# Replacements in a nanobody against a hemerythrin-like protein

How does a binder grip a mostly helical surface where nonpolar side chains lie among charged glutamates and arginines? Covering the nonpolar patches releases water, but any charge buried along the way needs a partner. Here a 115-residue nanobody faces that problem on a hemerythrin-like domain-containing protein from Pseudomonadota.

Target sequence, possibly one domain of the protein: MVWDETRHALGVPEMDGTHREFVELAYALLVASDEEFPALFVRLHEHTRQHFEHEGKLMKACRFPAIGEHNSEHLRVLGELAHFSRGVAAGRLGMARNYVRALPEWFATHLATMDSALAGCLKKG

Starting nanobody: QLQLVESGGGLVQAGGSMRLSCAASRNIDRYGVGWHRQAPGKQRELVAKIYFTVTFYADSVKGRFTISRDNTKNTVYLQMNSLKVEDTAVYYCAAQHVRTLESYWGQGTQVTVSS

Here is the predicted structure of the unmutated complex.
């Protein structure tokens, strides 16, 4: 999967930029060798943490009504990334590879539902 | 068939800099492109790779080498700074198509770092 403007862009540059970077990192991980995978997974984890922190600020700025639900999903994903990061650091790549294979479906749903609602809030604010 | 031609290699003193180029015969937007090196008597090792805007570097070259691409010229560059004698090797450009996984290799360019 690669970045697709018609499927992924929400029309909010701050969100679209970080979403594009997420897609590019996830794709790199899907095809990464065992030598490349650990460093790229650390980058995905760090990028996601910063991305969710930024979205948290955006939600507060527009007084986003569903901030609790959105934050709960972000915490779940960060917990999963932290869990698999520990496995990767111990040399166990298989579980993390399986997790990364599921990310495109999660991302498409998260984007179309939760992030789309936030983008709508920001465009009106 | 994608053809890759490396250039820019040669002799350089330790501490010096050198820039390698990998010219592709056609568009490389959908390829992960990287540099590998092989020193005499050693196995070939990955040095750096670029997928879209995502980069990877081997620990031995982090902070000294920079990979970049210019898609308008179908070219990938490896900027090598603070060169060490142990960087002496034949450097190969390799490209792998992101969907088909077909791989292509150049013929290599010699980099020799003298003390």
């Amino acid at each position: 999967m690669v970045w697709d403007e018609t499927r992924h862009a929400l029309g909010v540059p701050e969100m679209d930029g970080t979403h594009r970077e997420f897609v590019e990192l996830a794709y790199a991980l899907l095809v990464a060798s065992d030598e490349e995978f650990p460093a790229l997974f650390v980058r995905l984890h760090e990028h996601t943490r910063q991305h969710f922190e930024h979205e948290g600020k955006l939600m507060k700025a527009c007084r986003f009504p569903a901030i609790g639900e959105h934050n709960s999903e972000h915490l779940r994903v960060l917990g999963e990334l932290a869990h698999f990061s520990r496995g990767v650091a111990a040399g166990r790549l298989g579980m993390a590879r399986n997790y990364v294979r599921a990310l495109p479906e999660w991302f498409a749903t998260h984007l179309a539902t939760m992030d789309s609602a936030l983008a709508g809030c920001l465009k009106k604010g | 068939q994608l053809q890759l031609v490396e250039s820019g290699g040669g002799l350089v003193q330790a501490g010096g800099s050198m820039r390698l180029s990998c010219a592709a015969s056609r568009n490389i937007d959908r390829y992960g492109v990287g540099w590998h090196r092989q020193a005499p008597g050693k196995q070939r090792e990955l040095v750096a790779k670029i997928y879209f805007t995502v980069t990877f570097y081997a620990d031995s070259v982090k902070g000294r080498f920079t990979i970049s691409r210019d898609n308008t010229k179908n070219t990938v560059y490896l900027q090598m700074n603070s060169l060490k004698v142990e960087d002496t090797a034949v450097y190969y450009c390799a490209a792998q198509h992101v969907r088909t996984l077909e791989s292509y290799w150049g013929q290599g360019t010699q980099v020799t770092v003298s003390s």

All the complexes are computer models, so structures and binding outcomes alike are predicted rather than measured. Numbering runs sequentially along each chain and follows no antibody scheme. Each mutant is made from, and compared with, the baseline, meaning the best design so far.

## Y51F and T55A

In the binder's CDR2 loop, Y51 lies against target A28 and V31 and hydrogen-bonds to E36, while the backbone of binder T55 bonds to target R43. Do Y51F and T55A strengthen the binder's hold?

No, predicted binding gets far weaker, and no reliable complex emerges. Losing the tyrosine hydroxyl may contribute, but the two replacements cannot be separated.

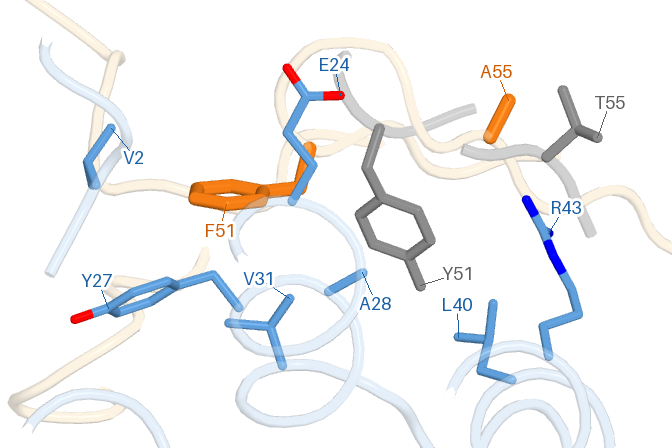
Y51F and T55A near target A28, V31 and R43, with old side chains gray, new ones orange and target residues blue. In every panel, a dashed line is a polar contact in that particular model; the description keeps to bonds found in a majority of the models.

## Y51M and F56R

Binder Y51 and F56 both meet target E36, and F56 also touches target A39. What consequence do Y51M and F56R have?

Predicted binding becomes much weaker, leaving the binder's placement uncertain. Two rigid rings give way to flexible chains, which may fit this surface less snugly.

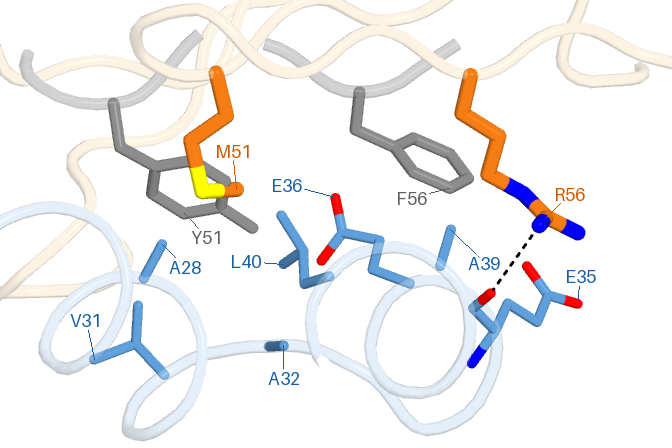
Y51M and F56R beside target A28, V31, E36 and A39.

## F56E

Is F56E alone worth making, given that this binder ring rests on target E36 and A39?

Probably not, as binding is predicted to fall sharply. There is no dependable pose to inspect, but glutamate plausibly costs nonpolar contact while bringing a negative charge toward target E35 and E36.

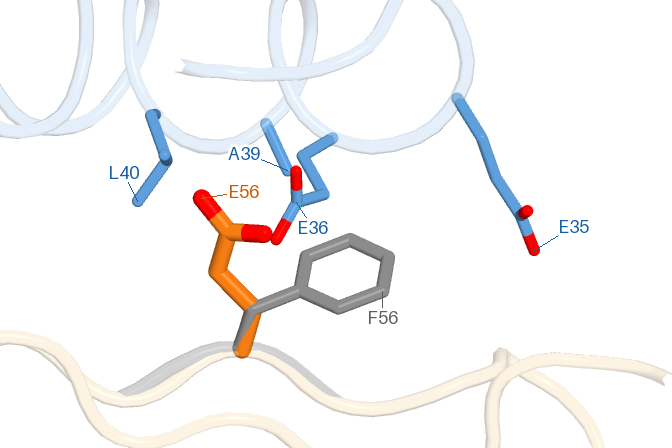
F56E overlaid on the baseline pose, near target E35, E36 and A39.

## F52Y and F56A

Binder F52 contacts target V2, E24 and Y27, and binder F56 covers target E36 and A39. Would F52Y with F56A disrupt binding?

Yes, severe disruption is predicted, with no convincing arrangement of the partners. Alanine adds no charge, so simply losing the ring at position 56 may be costly, although F52Y could share the blame.

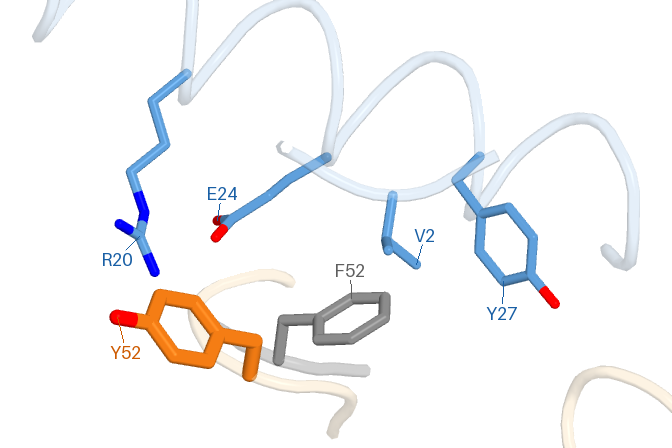
F52Y overlaid on the baseline pose, near target V2, E24 and Y27.

## R30V

In CDR1, binder R30 only grazes target V2. Does R30V tighten the hold on the target?

Yes, it strengthens predicted binding, and this mutant becomes the baseline. The valine merely brushes target M1, so the contacts do not explain the gain.

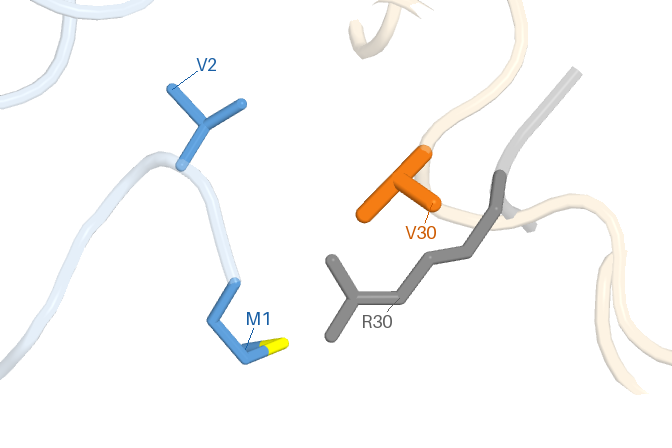
R30V beside target M1 and V2.

## V54I and R99L

Binder V54 sits against target E24, L25 and A28, while R99 in the binder's CDR3 hydrogen-bonds to the backbone of target M1. What do V54I and R99L do to binding?

Modelled binding becomes stronger, and both replacements join R30V in the baseline. Binder I54 contacts target E24 and L25, and binder L99 leans on target Y27. Either could improve the nonpolar fit, so neither gets sole credit.

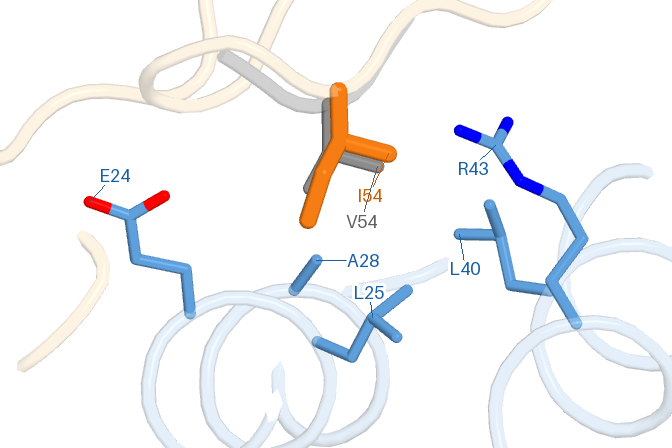
V54I among target E24, L25 and A28.

## F52R and F56N

Binder F52 still meets target V2, E24 and Y27, and binder F56 now spans target E35, E36 and A39. Are F52R and F56N worthwhile together?

Probably not, since a large loss of binding is predicted. The model finds no trustworthy pose. That fits the earlier losses without F56, though this pair does not isolate the cause.

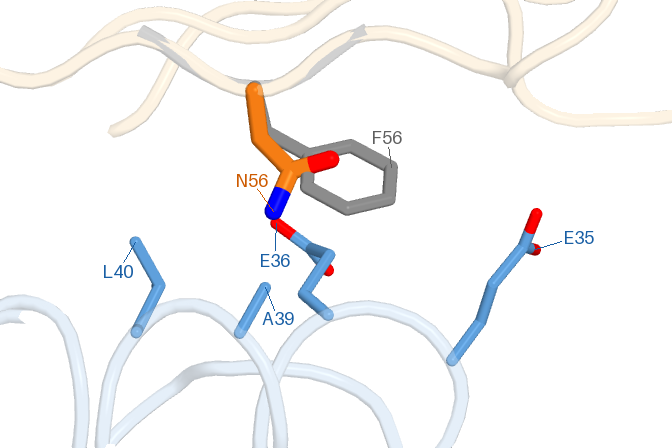
F56N overlaid on the baseline pose, near target E35, E36 and A39.

## F52Y and L99E

Binder F52 and L99 share target Y27, with F52 also reaching target V2 and E24. Would F52Y and L99E disturb binding?

Yes, predicted binding weakens. Binder Y52 keeps only target E24, binder E99 skims target M1 and Y27, and binder Y51 loses its hydrogen bond to target E36. The more polar side chains probably suit the patch around target V2 and Y27 less well.

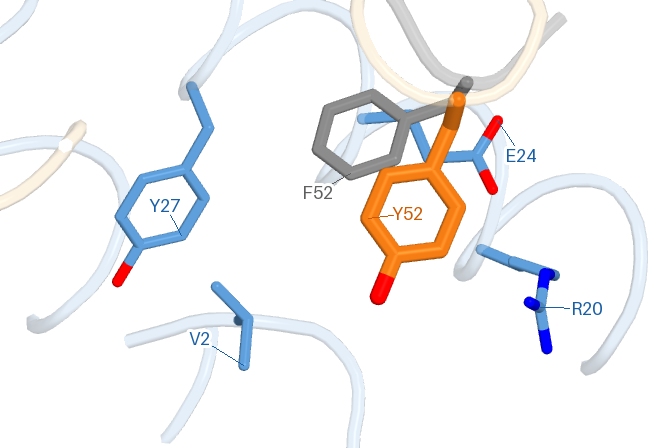
F52Y with target V2, R20, E24 and Y27.

## Y51H and I54F

Binder Y51 engages target A28, V31 and E36, and binder I54 adjoins target E24 and L25. Do Y51H and I54F improve the grip?

No, computed binding gets far weaker, with no credible pose. Histidine may cover too little surface, or phenylalanine may be too bulky for the space that isoleucine fills.

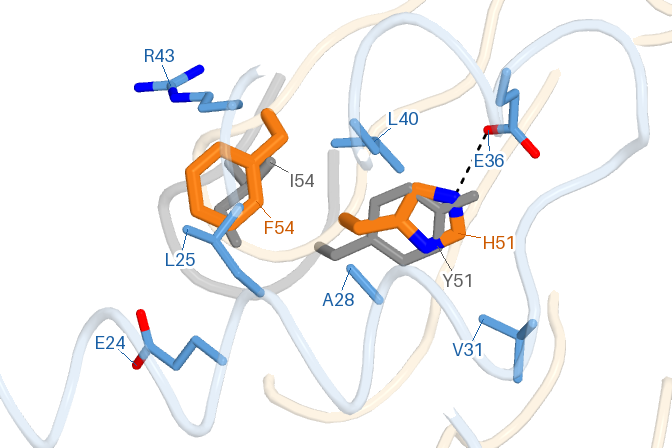
Y51H and I54F near target E24, L25, V31 and E36.

## V30D and Y51F

Binder V30 hardly reaches target V2, whereas binder Y51 rests on target A28 and V31 and bonds to E36. What follows from V30D with Y51F?

Binding becomes weaker in the prediction. Binder D30 contacts target M1 and hydrogen-bonds to its backbone. Binder F51 lies against target A28, V31, E36 and L40 but has no hydroxyl to offer. That loss, or the cost of stripping water from aspartate, may outweigh the new contacts.

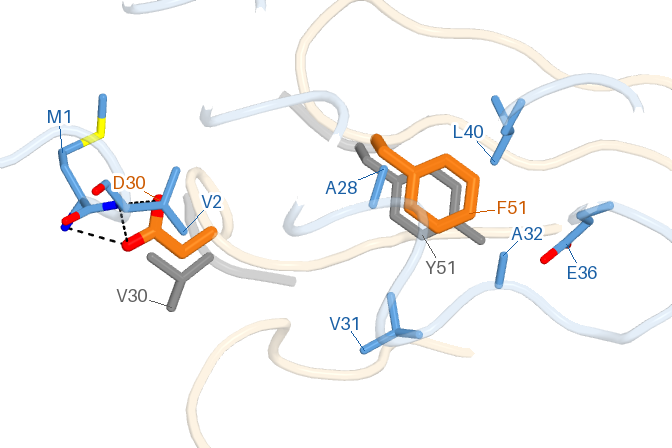
V30D and Y51F with target M1, A28, V31 and E36.

## I54N

Is it worth making I54N, where the binder presses against target E24 and L25?

Probably not, for predicted binding drops steeply and the binder cannot be placed with confidence. Asparagine is similar in size to isoleucine but polar, which suggests that nonpolar contact matters here.

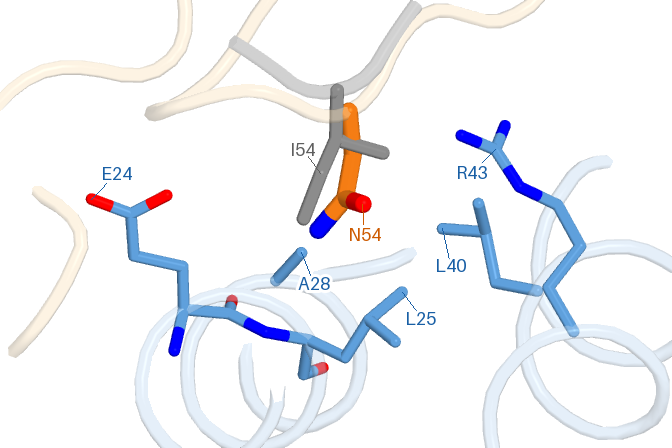
I54N overlaid on the baseline pose, near target E24, L25 and A28.

## F52L and L101E

Binder F52 covers target V2, E24 and Y27, and binder L101 touches target V31. Would F52L and L101E impair binding?

Yes, binding is expected to suffer. Binder L52 retains only target E24, binder E101 just grazes target L30, and the bond from binder Y51 to target E36 disappears. Reduced nonpolar contact at either position is a plausible cause.

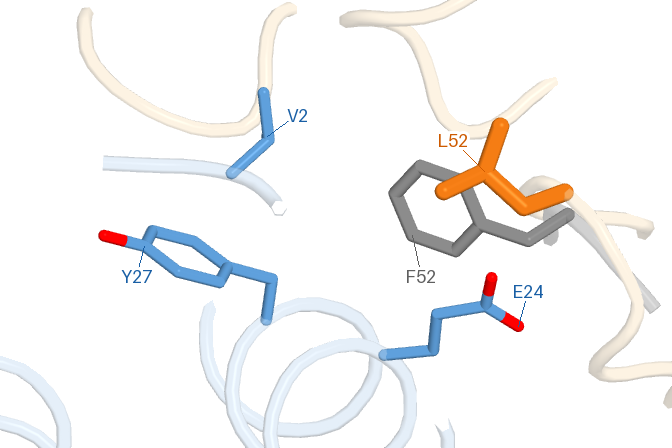
F52L beside target V2, E24 and Y27.

## F52R and L101R

With binder F52 again on target V2, E24 and Y27, and binder L101 on target V31, do F52R and L101R strengthen the hold?

Yes, they strengthen predicted binding, and both enter the baseline. Binder R52 touches target V2, forms a salt bridge with E24 and hydrogen-bonds to the backbone of W3. Binder K49 gains a bond to the backbone of target V31, while binder Y51 leaves target V31 and E36 for E24.

The salt bridge looks helpful, whereas binder R101 sits near the like charge of target R101. This pair alone cannot show which replacement is responsible.

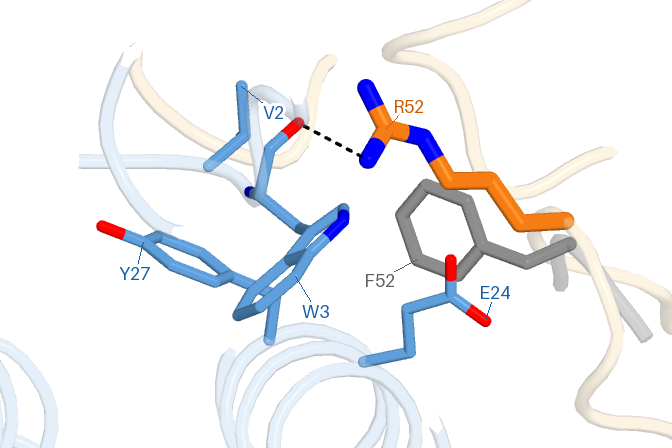
F52R with target V2, W3, E24 and Y27.

## Y51R and R101K

Binder Y51 now lies across target E24, Y27 and A28, and binder R101 neighbors target R101. How do Y51R and R101K affect binding?

Predicted binding becomes far weaker, and the pose is unresolved. Lysine preserves the charge, so losing the ring at position 51 seems the likelier cause, though it is not isolated.

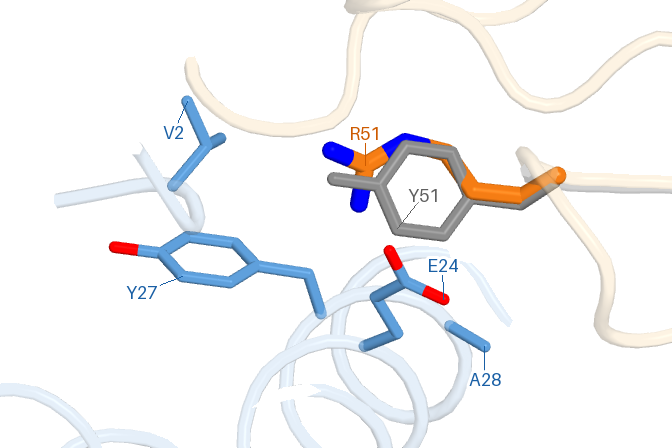
Y51R overlaid on the baseline pose, near target E24, Y27 and A28.

## K49Y and R101E

Binder K49 forms a salt bridge with target E36 and bonds to the backbone of V31, while binder R101 lies near target R101. Are K49Y and R101E worth trying?

Probably not, as binding is predicted to fall a long way. The binder adopts a different pose, with its Y49 against target H83, F84 and M95 and its E101 paired with target R86. Losing the lysine's salt bridge may help release the original site.

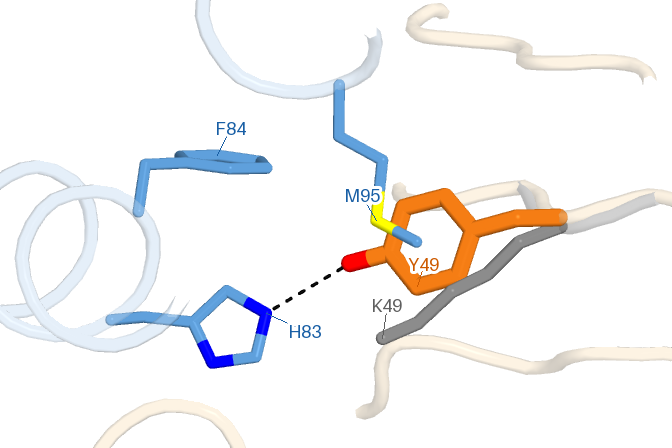
K49Y near target H83, F84 and M95, with the old binder overlaid on the new pose.

## R52F

Binder R52 reaches target V2, W3 and E24. Would restoring phenylalanine with R52F disrupt binding?

No, predicted binding looks about the same, and the baseline keeps R52. The ring touches target V2 and E24, and binder Y51 regains its bond to target E36, perhaps offsetting the lost salt bridge.

This mutant differs from the previous baseline only by L101R, which points to that replacement as the source of the earlier gain. Its contacts do not explain why.

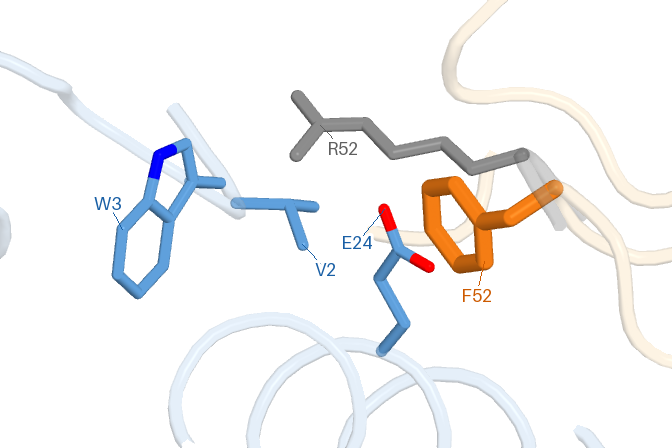
R52F beside target V2, W3 and E24.

## T53R and V98Y

Binder T53 hydrogen-bonds to target E24, and binder V98 rests on target Y27 and V31. Do T53R and V98Y give a firmer hold?

No, modelled binding gets much weaker. Binder R53 pairs with target E24 but approaches the positive target R20. Binder Y98 adds target V2, while binder L99 loses target V2 and Y27 and binder Q96 loses target V31. Repulsion, crowding or both may be responsible.

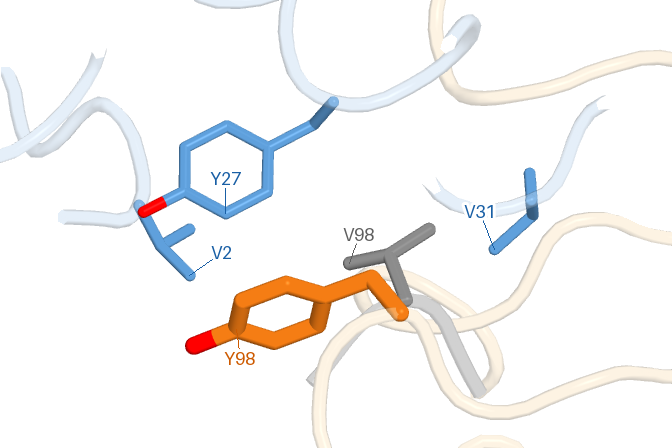
V98Y among target V2, Y27 and V31.

## Y51F and R101L

Binder Y51 contacts target E24, Y27 and A28, and binder R101 remains close to target R101. What is the consequence of Y51F with R101L?

Predicted binding becomes weaker. Binder F51 keeps the same partners, and binder L101 only brushes target L30 and V31. This fits a benefit from arginine at position 101, although the missing hydroxyl may also matter.

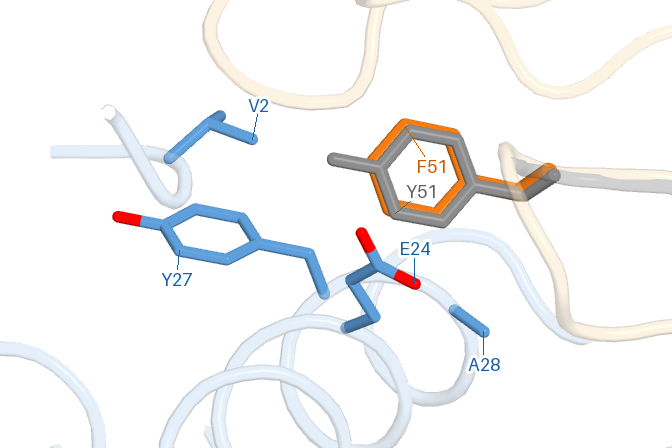
Y51F with target V2, E24, Y27 and A28.

## What does this target want from a binder?

The best design carries R30V, F52R, V54I, R99L and L101R. Its predicted binding is far better than that of the start, and its interface is modelled with moderate confidence.

Its sequence: QLQLVESGGGLVQAGGSMRLSCAASRNIDVYGVGWHRQAPGKQRELVAKIYRTITFYADSVKGRFTISRDNTKNTVYLQMNSLKVEDTAVYYCAAQHVLTRESYWGQGTQVTVSS

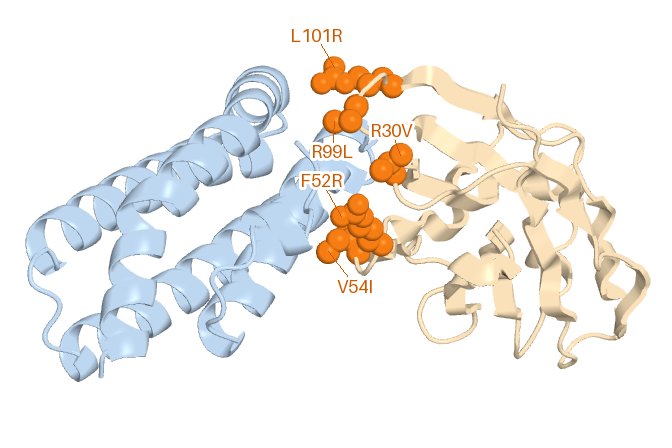
The whole final complex, with the target pale blue, the binder pale orange and side chains that differ from the start as orange spheres.

The predictions favor an interface built on the binder's CDR2, with lysine at 49 for target E36, tyrosine at 51 over target A28, threonine at 53 for target E24, a branched nonpolar residue at 54 against target L25, and phenylalanine at 56 beside target E35 and E36. Single replacements support the choices at 54 and 56, while the others rest on pairs. Binder position 52 accepts arginine or phenylalanine about equally.

Around that core, the models favor binder V98 and L99 on target Y27, along with valine at 30 and arginine at 101, whose benefits the contacts leave unexplained. They argue against asparagine at 54 and glutamate at 56 and, less directly, against replacing binder K49 or Y51, enlarging positions 53 and 98 together, or adding acidic side chains at 30, 99 or 101.